# Editing a minibinder against ribosomal protein uS8

The target is small ribosomal subunit protein uS8 from Candidatus Liptonbacteria.

Target sequence: MYYDLLARIQNAERAGKESVIGRFSKLSFAVARILKDEGYVGEVHKKSVGKLDHIEIRLLKGAKARAITGFKIISKPSRRLYVTAQNLRSVRQGHGTAVISTSKGVMTGKEAKKNNIGGEYLFEVW

Starting binder: MSREEKERRVERLAIRLGEAIERKPLSEDEYDEGFRALFQIRDGAKRTGDYETAFRLFERLIRRYQ

The two are predicted to dock like this:
């Protein structure tokens, strides 16, 4: 589940690890790919051994790496939270990223706003 | 043993290790460490051609997880 994935990435970056290995799900994979596209992590691979599927997230190193300094889970199983395209706002005055689950897929808040589409407000990362 | 036979053996050992890891009620960190080691050994053998080291490492790890 992706809730632990964000914390594990942050902890692994602080520990100087090269990667994080986790259980595969379509949602976790989509979240990881957004983190890559936004510069928080490196390559994201689906890895398999036999019937077992995994996600490998390679971490960035060096001065140009945009490390995860913080994150906030918004929508939770106990209380799902949704947002319209109209109500999407920038995160940390443009220095962070909102991640939204929409009928057209998981995307950033900026992408959701451009497409005039709302959805489930998953998390914010910075 | 041919390269093809060595690759098949490495894959069989990797599958056995993966199944052994999945049988245990492991934390996410322990899960990460187990599969990290699994992929490092398998990918390393393919990259370096040193399948004999991979055989020994997999056999040791499989015994550890039983």
């Amino acid at each position: 589940m992706y809730y632990d994935l964000l914390a594990r990435i942050q902890n692994a970056e602080r520990a100087g690890k090269e990667s994080v290995i986790g259980r595969f799900s379509k949602l976790s994979f989509a979240v990881a790919r957004i983190l890559k596209d936004e510069g928080y992590v490196g390559e994201v691979h689906k890895k398999s051994v036999g019937k077992l599927d995994h996600i490998e997230i390679r971490l960035l190193k060096g001065a140009k790496a945009r490390a995860i300094t913080g994150f906030k889970i918004i929508s939770k199983p106990s209380r799902r939270l949704y947002v319209t395209a109209q109500n999407l706002r920038s995160v940390r005055q443009g220095h962070g990223t909102a991640v939204i689950s929409t009928s057209k897929g998981v995307m950033t808040g900026k992408e959701a706003k451009k497409n005039n589409i709302g959805g489930e407000y998953l998390f914010e990362v910075w | 043993m041919s390269r093809e036979e060595k690759e098949r053996r490495v894959e069989r050992l990797a599958i056995r290790l993966g199944e052994a890891i999945e049988r245990k009620p492991l934390s996410e960190d322990e899960y990460d460490e187990g599969f990290r080691a699994l992929f490092q050994i398998r990918d390393g053998a393919k990259r370096t051609g040193d399948y004999e080291t991979a055989f020994r490492l997999f056999e040791r790890l499989i015994r550890r997880y039983q």

Every structure and binding outcome here is predicted by computation, not measured.

## Isoleucine 15 to glutamate, glutamine 40 to arginine

Problem: In the starting binder, our first parent sequence, Ile15 on helix 1 rests against target Val49 and Gly50. Gln40 on helix 2 has no lasting contact. How would you rate these edits?

Solution: Neutral for binding, by prediction, so the parent stays. Glu15 reaches the same residues, perhaps through its carbon stem, and Arg40 finds no partner.

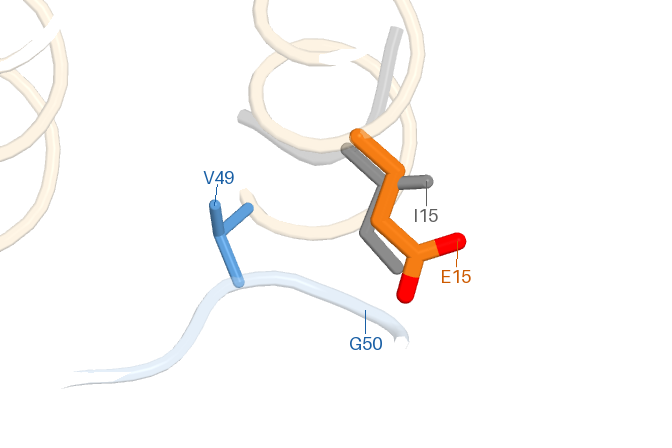
Isoleucine 15 to glutamate near Val49 and Gly50, with the old side chain gray, the new one orange and target residues blue. Here and below, any dashes link polar atoms that lie close in one sampled model; the description keeps to bonds found in a majority of the models.

## Glutamate 28 to methionine, arginine 36 to glutamine

Problem: On helix 2, Glu28 touches target Arg8 and forms a salt bridge with Arg23. Arg36 hydrogen-bonds to target Ser19 but lies near the like-charged Lys17. Should we expect weaker binding?

Solution: No, about the same, and the parent stays. Met28 gives up the salt bridge. Gln36 still bonds to the Ser19 backbone and adds target Ile21, and relief from repulsion may offset the loss.

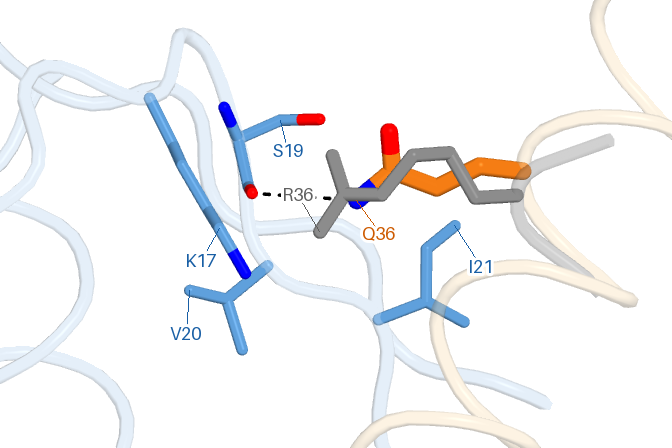
Arginine 36 to glutamine near target Lys17, Ser19 and Ile21.

## Glutamate 11 to valine, leucine 38 to lysine

Problem: Glu11 on helix 1 grazes target Val49 and Gly50, while Leu38 on helix 2 leans on Val49. What happens to the predicted favourability of binding?

Solution: It falls sharply, and the design is dropped. No reliable complex emerges, though a charge beside nonpolar Val49 is a plausible cause.

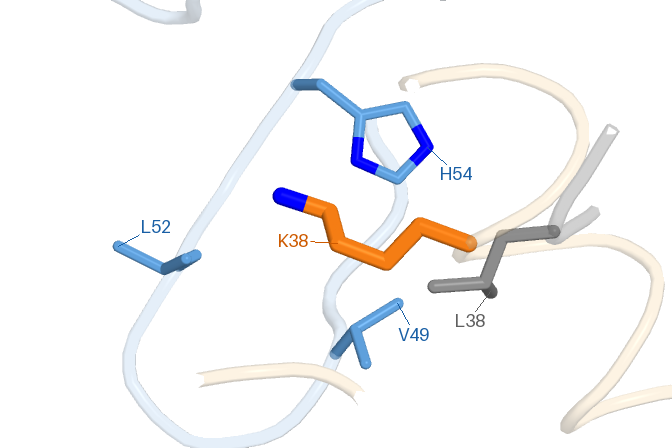
Leucine 38 to lysine near target Val49, Leu52 and His54.

## Aspartate 32 to asparagine, arginine 42 to glutamine

Problem: On helix 2, Asp32 pairs with target Arg8, touches Ile21 and hydrogen-bonds to its backbone. Arg42 bonds to the backbone of target Ser48. Is predicted binding better or worse?

Solution: Worse, so we keep the parent. Asn32 merely touches Arg8, and Gln42 only brushes Ser48. Losing the hold on Ile21 may be the main cost.

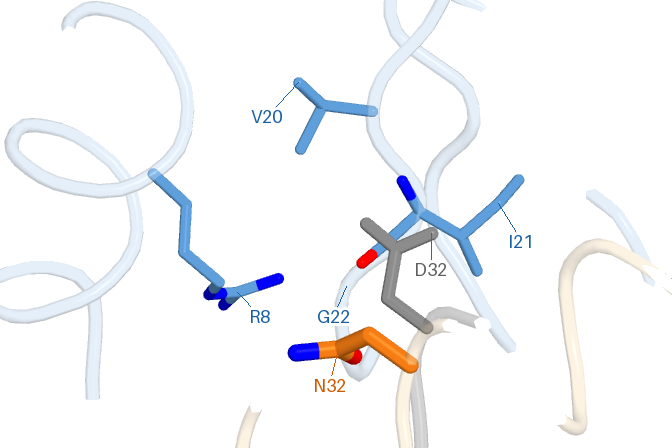
Aspartate 32 to asparagine near target Arg8 and Ile21.

## Glutamate 11 to asparagine, phenylalanine 39 to methionine

Problem: Glu11 is peripheral, but Phe39 on helix 2 covers target Lys47, Ser48, Val49 and His54. Is this design predicted to bind more tightly or loosely?

Solution: Neither, and the parent stays. Asn11 makes no stable contact, and Met39 shifts to target Ile21. A new salt bridge from binder Asp29 to target Arg8 may help compensate.

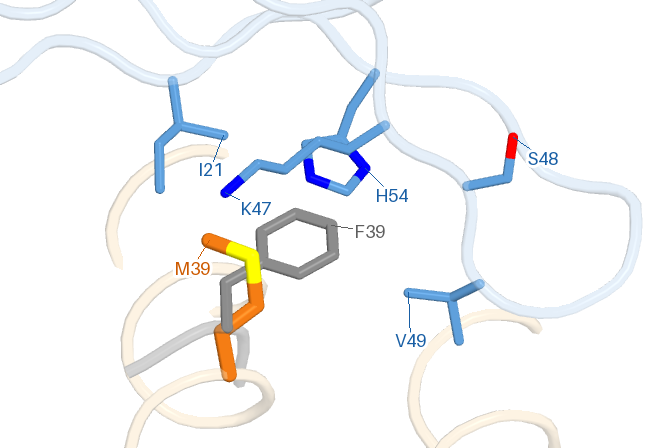
Phenylalanine 39 to methionine near target Ile21, Val49 and His54.

## Tyrosine 31 to isoleucine, phenylalanine 35 to histidine

Problem: On helix 2, Tyr31 lies against target Gly22, Arg23 and His54, hydrogen-bonding to the last. Phe35 meets target Val49, Leu52 and His54. How do these edits rate?

Solution: Harmful to predicted binding, and neither is kept. His35 touches target Ile21 and bonds to His54, but Ile31 loses hold of the target, probably for lack of reach.

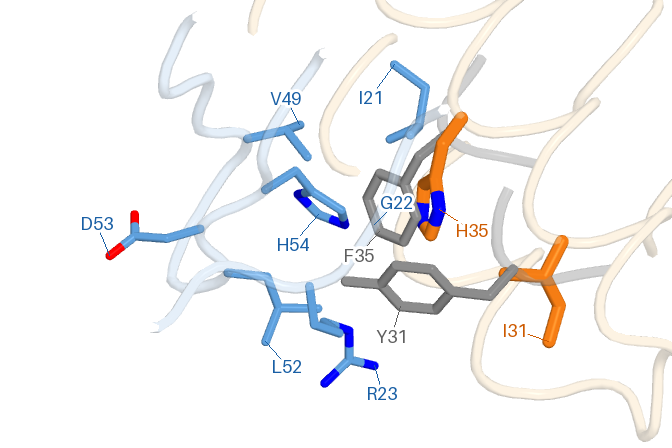
Tyrosine 31 to isoleucine and phenylalanine 35 to histidine near target Ile21, Arg23 and His54.

## Tyrosine 31 to valine, arginine 42 to threonine

Problem: Tyr31 bonds to target His54, and Arg42 to the Ser48 backbone. Should this design bind worse than the parent sequence?

Solution: Yes, by prediction, so it is dropped. Neither short side chain keeps a contact. Both designs lacking Tyr31 suffer, suggesting that its ring matters, although each carries another edit.

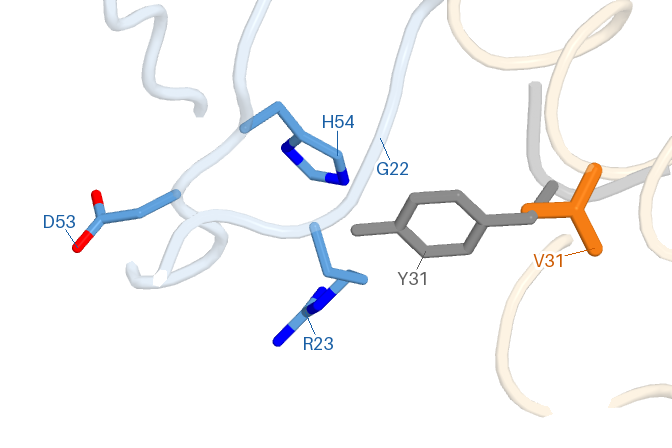
Tyrosine 31 to valine near target Gly22, Arg23 and His54.

## Phenylalanine 35 to leucine, arginine 36 to aspartate

Problem: Phe35 sits on target Val49, Leu52 and His54, and Arg36 bonds to Ser19. How does the computed favourability of binding respond?

Solution: It goes down, and the parent stays. The binder has no dependable placement, so contacts cannot tell us which edit is responsible.

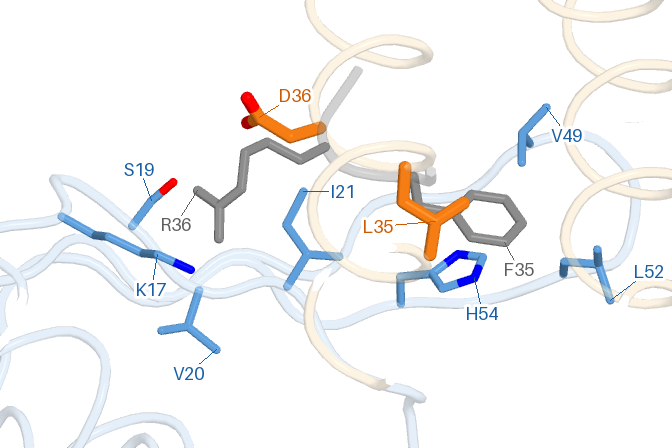
Phenylalanine 35 to leucine and arginine 36 to aspartate near target Ser19, Val49 and His54.

## Glutamate 33 to glutamine, leucine 38 to phenylalanine

Problem: Glu33 on helix 2 has no regular partner, while Leu38 touches target Val49. Tell me whether predicted binding gets better or worse.

Solution: Much worse, with no trustworthy complex, and we discard the design. Both replacements of Leu38 fare badly, hinting that this spot accepts neither charge nor extra bulk.

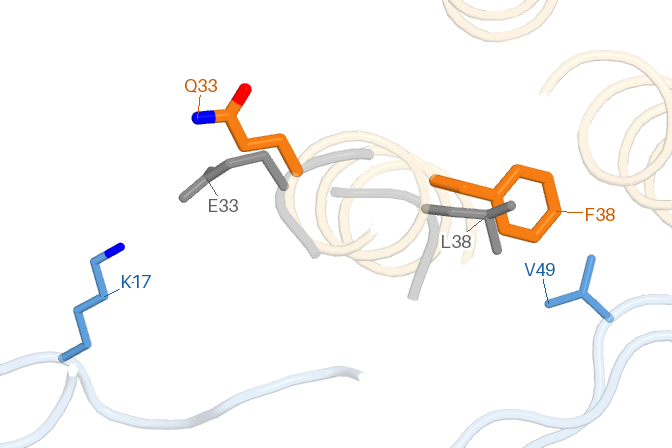
Leucine 38 to phenylalanine and glutamate 33 to glutamine, with target Val49 and Lys17.

## Glutamate 11 to valine, phenylalanine 35 to threonine

Problem: Glu11 skims target Val49 and Gly50, and Phe35 covers Val49, Leu52 and His54. Is the modelled binding tighter or looser?

Solution: Neither, so the parent stays. Val11 has no lasting contact, and Thr35 meets target Ile21 and His54. A ring at 35 seems dispensable, and tolerance of Val11 points to Lys38 as the earlier trouble.

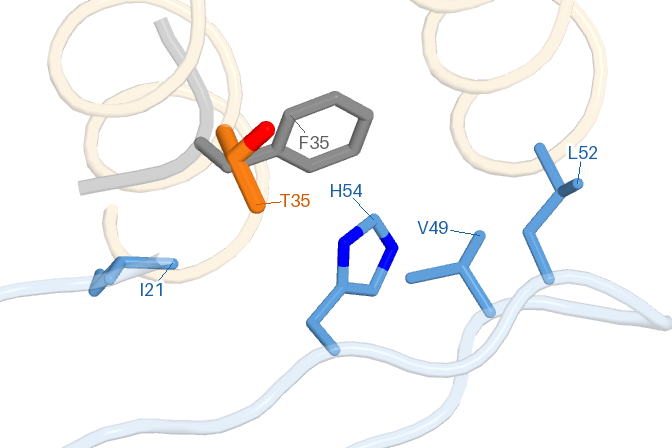
Phenylalanine 35 to threonine near target Ile21, Leu52 and His54.

## Aspartate 32 to glutamine, glutamine 40 to arginine

Problem: Asp32 holds target Arg8 and the Ile21 backbone, while Gln40 has no partner. How would you rate this pair?

Solution: Beneficial, the prediction says, and this becomes the parent sequence. Gln32 keeps the Ile21 contacts, while binder Glu28 takes over the salt bridge to Arg8. Arg40 still has no partner and appeared in a neutral design, so Gln32 is the likelier contributor.

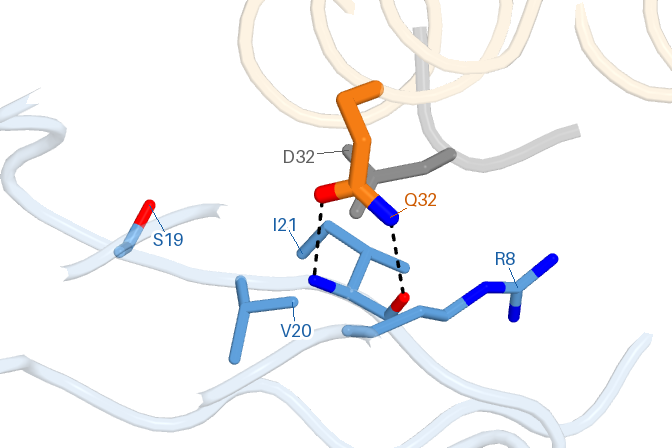
Aspartate 32 to glutamine near target Arg8, Val20 and Ile21.

## Arginine 36 to leucine, phenylalanine 39 to tyrosine

Problem: Arg36 bonds to target Ser19 and presses against Lys17. Phe39 now touches target Ile21, Lys47, Val49 and His54. Should we expect this design to bind worse?

Solution: No, better, and both edits enter the parent sequence. Leu36 settles on Ile21, removing a repulsion. Tyr39 keeps the ring contacts and adds hydrogen bonds to His54 and the Lys47 backbone. Either edit could explain the gain.

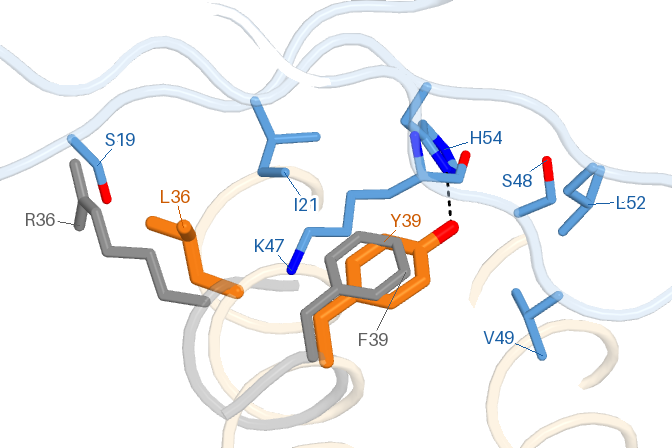
Arginine 36 to leucine and phenylalanine 39 to tyrosine near target Ile21, Lys47 and His54.

## Glutamate 22 to arginine, glutamate 28 to aspartate

Problem: Glu22 on helix 1 touches target Leu52, and Glu28 pairs with target Arg8. How is the predicted favourability of binding affected?

Solution: It is essentially unchanged, and the parent stays. Arg22 still reaches Leu52 and Asp28 retains the salt bridge, so both seem adequate substitutes.

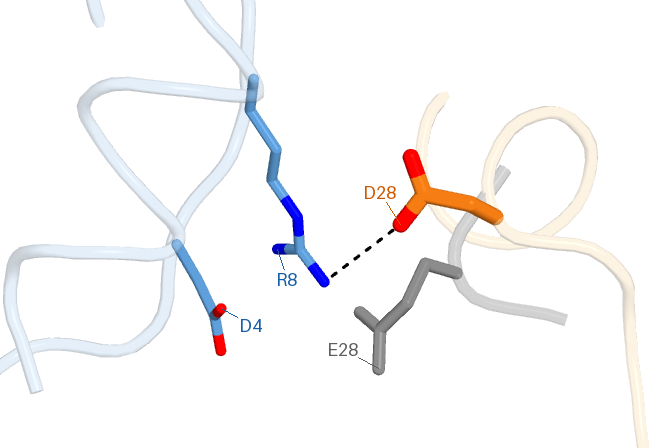
Glutamate 28 to aspartate near target Asp4 and Arg8.

## Glutamine 32 to glutamate, tyrosine 39 to phenylalanine

Problem: Gln32 touches target Val20 and Ile21, bonding to the Ile21 backbone. Tyr39 bonds to target His54 and the Lys47 backbone. Does predicted binding end up better or worse?

Solution: Worse, and neither edit is kept. Phe39 preserves the packing but cannot make those hydrogen bonds. Glu32 pairs with target Arg8 while binder Glu28 lets go, so that bridge is probably just an exchange.

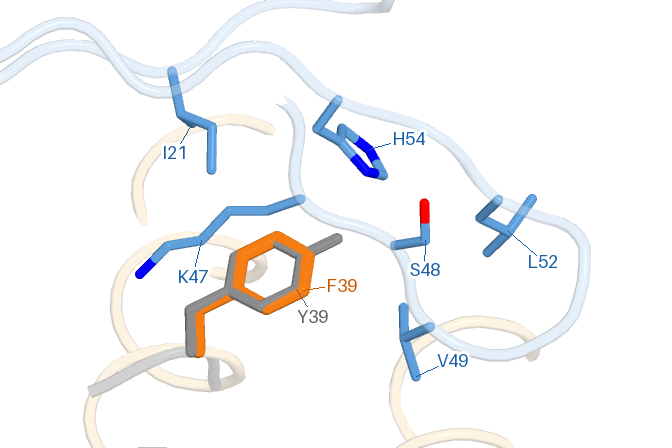
Tyrosine 39 to phenylalanine near target Lys47, Val49 and His54.

## Glutamine 32 to tyrosine, tyrosine 39 to serine

Problem: Gln32 grips the backbone of target Ile21, and Tyr39 spans Ile21, Lys47, Ser48, Val49 and His54. Is this design a tighter or looser binder?

Solution: Far looser, by prediction, and it is dropped. Tyr32 touches target Arg8 and Ile21 through Arg23 but loses the backbone bond. Ser39 only bonds to target Glu56, suggesting that a hydroxyl alone cannot replace tyrosine.

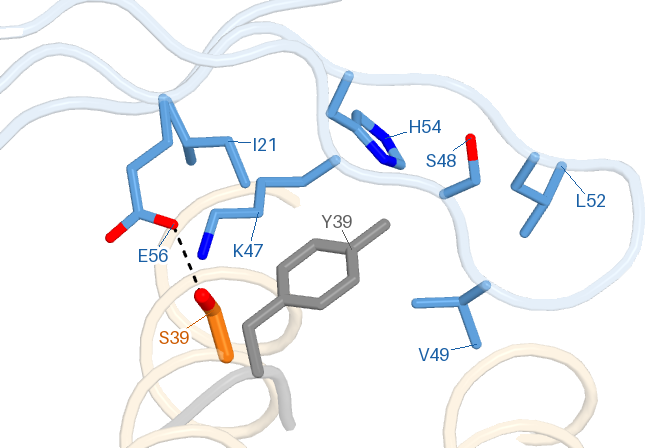
Tyrosine 39 to serine near target Val49, His54 and Glu56.

## Arginine 42 to glutamine, phenylalanine 55 to isoleucine

Problem: Arg42 bonds to the backbone of target Ser48, while Phe55 on helix 3 has no stable target contact. How do you rate these edits?

Solution: Beneficial for predicted binding, giving a new parent sequence. Gln42 just brushes target Ser48 and Val49, Ile55 has no partner, and binder Leu36 gains target Glu56. These contacts do not explain the improvement.

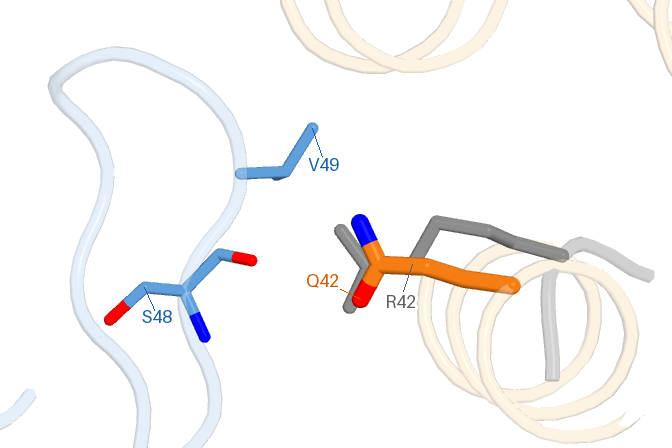
Arginine 42 to glutamine near target Ser48 and Val49.

## Glutamine 32 to glutamate, tyrosine 39 to phenylalanine, in the new parent

Problem: Gln32 still holds target Val20 and Ile21, and Tyr39 bonds to target His54. Should we expect weaker binding than this parent's?

Solution: Yes, much weaker, so the parent stays. Glu32 again takes target Arg8 from binder Glu28, and Phe39 loses the His54 bond and Ile21 contact. Either change may be costly.

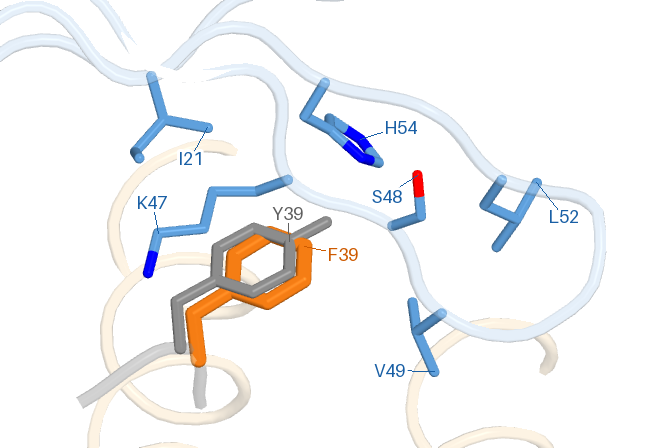
Tyrosine 39 to phenylalanine near target Ile21 and His54.

## Aspartate 29 to glutamine, tyrosine 39 to tryptophan

Problem: Asp29 on helix 2 grazes target Lys17. Tyr39 covers target Ile21, Lys47 to Val49, and His54. What happens to the computed favourability of binding?

Solution: It drops steeply, and the design is set aside. Gln29 still grazes Lys17, but Trp39 loses Ser48, Val49 and the bond to His54. The larger ring probably fits poorly.

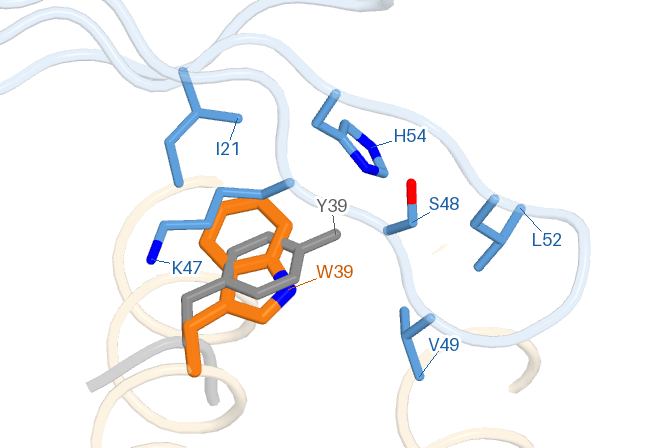
Tyrosine 39 to tryptophan near target Ser48, Val49 and His54.

## What the predictions favor

The best design carries Gln32, Leu36, Tyr39, Arg40, Gln42 and Ile55. It is predicted to bind far better than the starting binder, with a confidently modelled interface.

Final sequence: MSREEKERRVERLAIRLGEAIERKPLSEDEYQEGFLALYRIQDGAKRTGDYETAIRLFERLIRRYQ

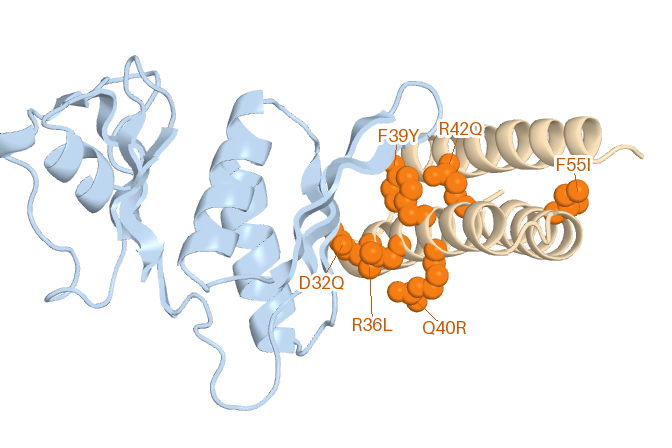
The final complex, with the target pale blue, the binder pale orange and the changed side chains as orange spheres.

The predictions favor one face of helix 2 laid across the target's strands, around Ile21, Val49 and His54. Because edits come in pairs, individual preferences remain inferences.

On the binder, tyrosines at 31 and 39 supply reach and hydrogen bonds to target His54. Position 32 suits a neutral glutamine that bonds to the target's Ile21 backbone, leaving target Arg8 to an acid at 28. Leucines suit 36, against target Ile21, and 38, against target Val49. Positions 11, 15, 22 and 35 appear more forgiving.

The predictions disfavor short branched side chains at 31 and charge or extra bulk at 38. They also disfavor trading Gln32 for glutamate or tyrosine, or Tyr39 for phenylalanine, serine or tryptophan.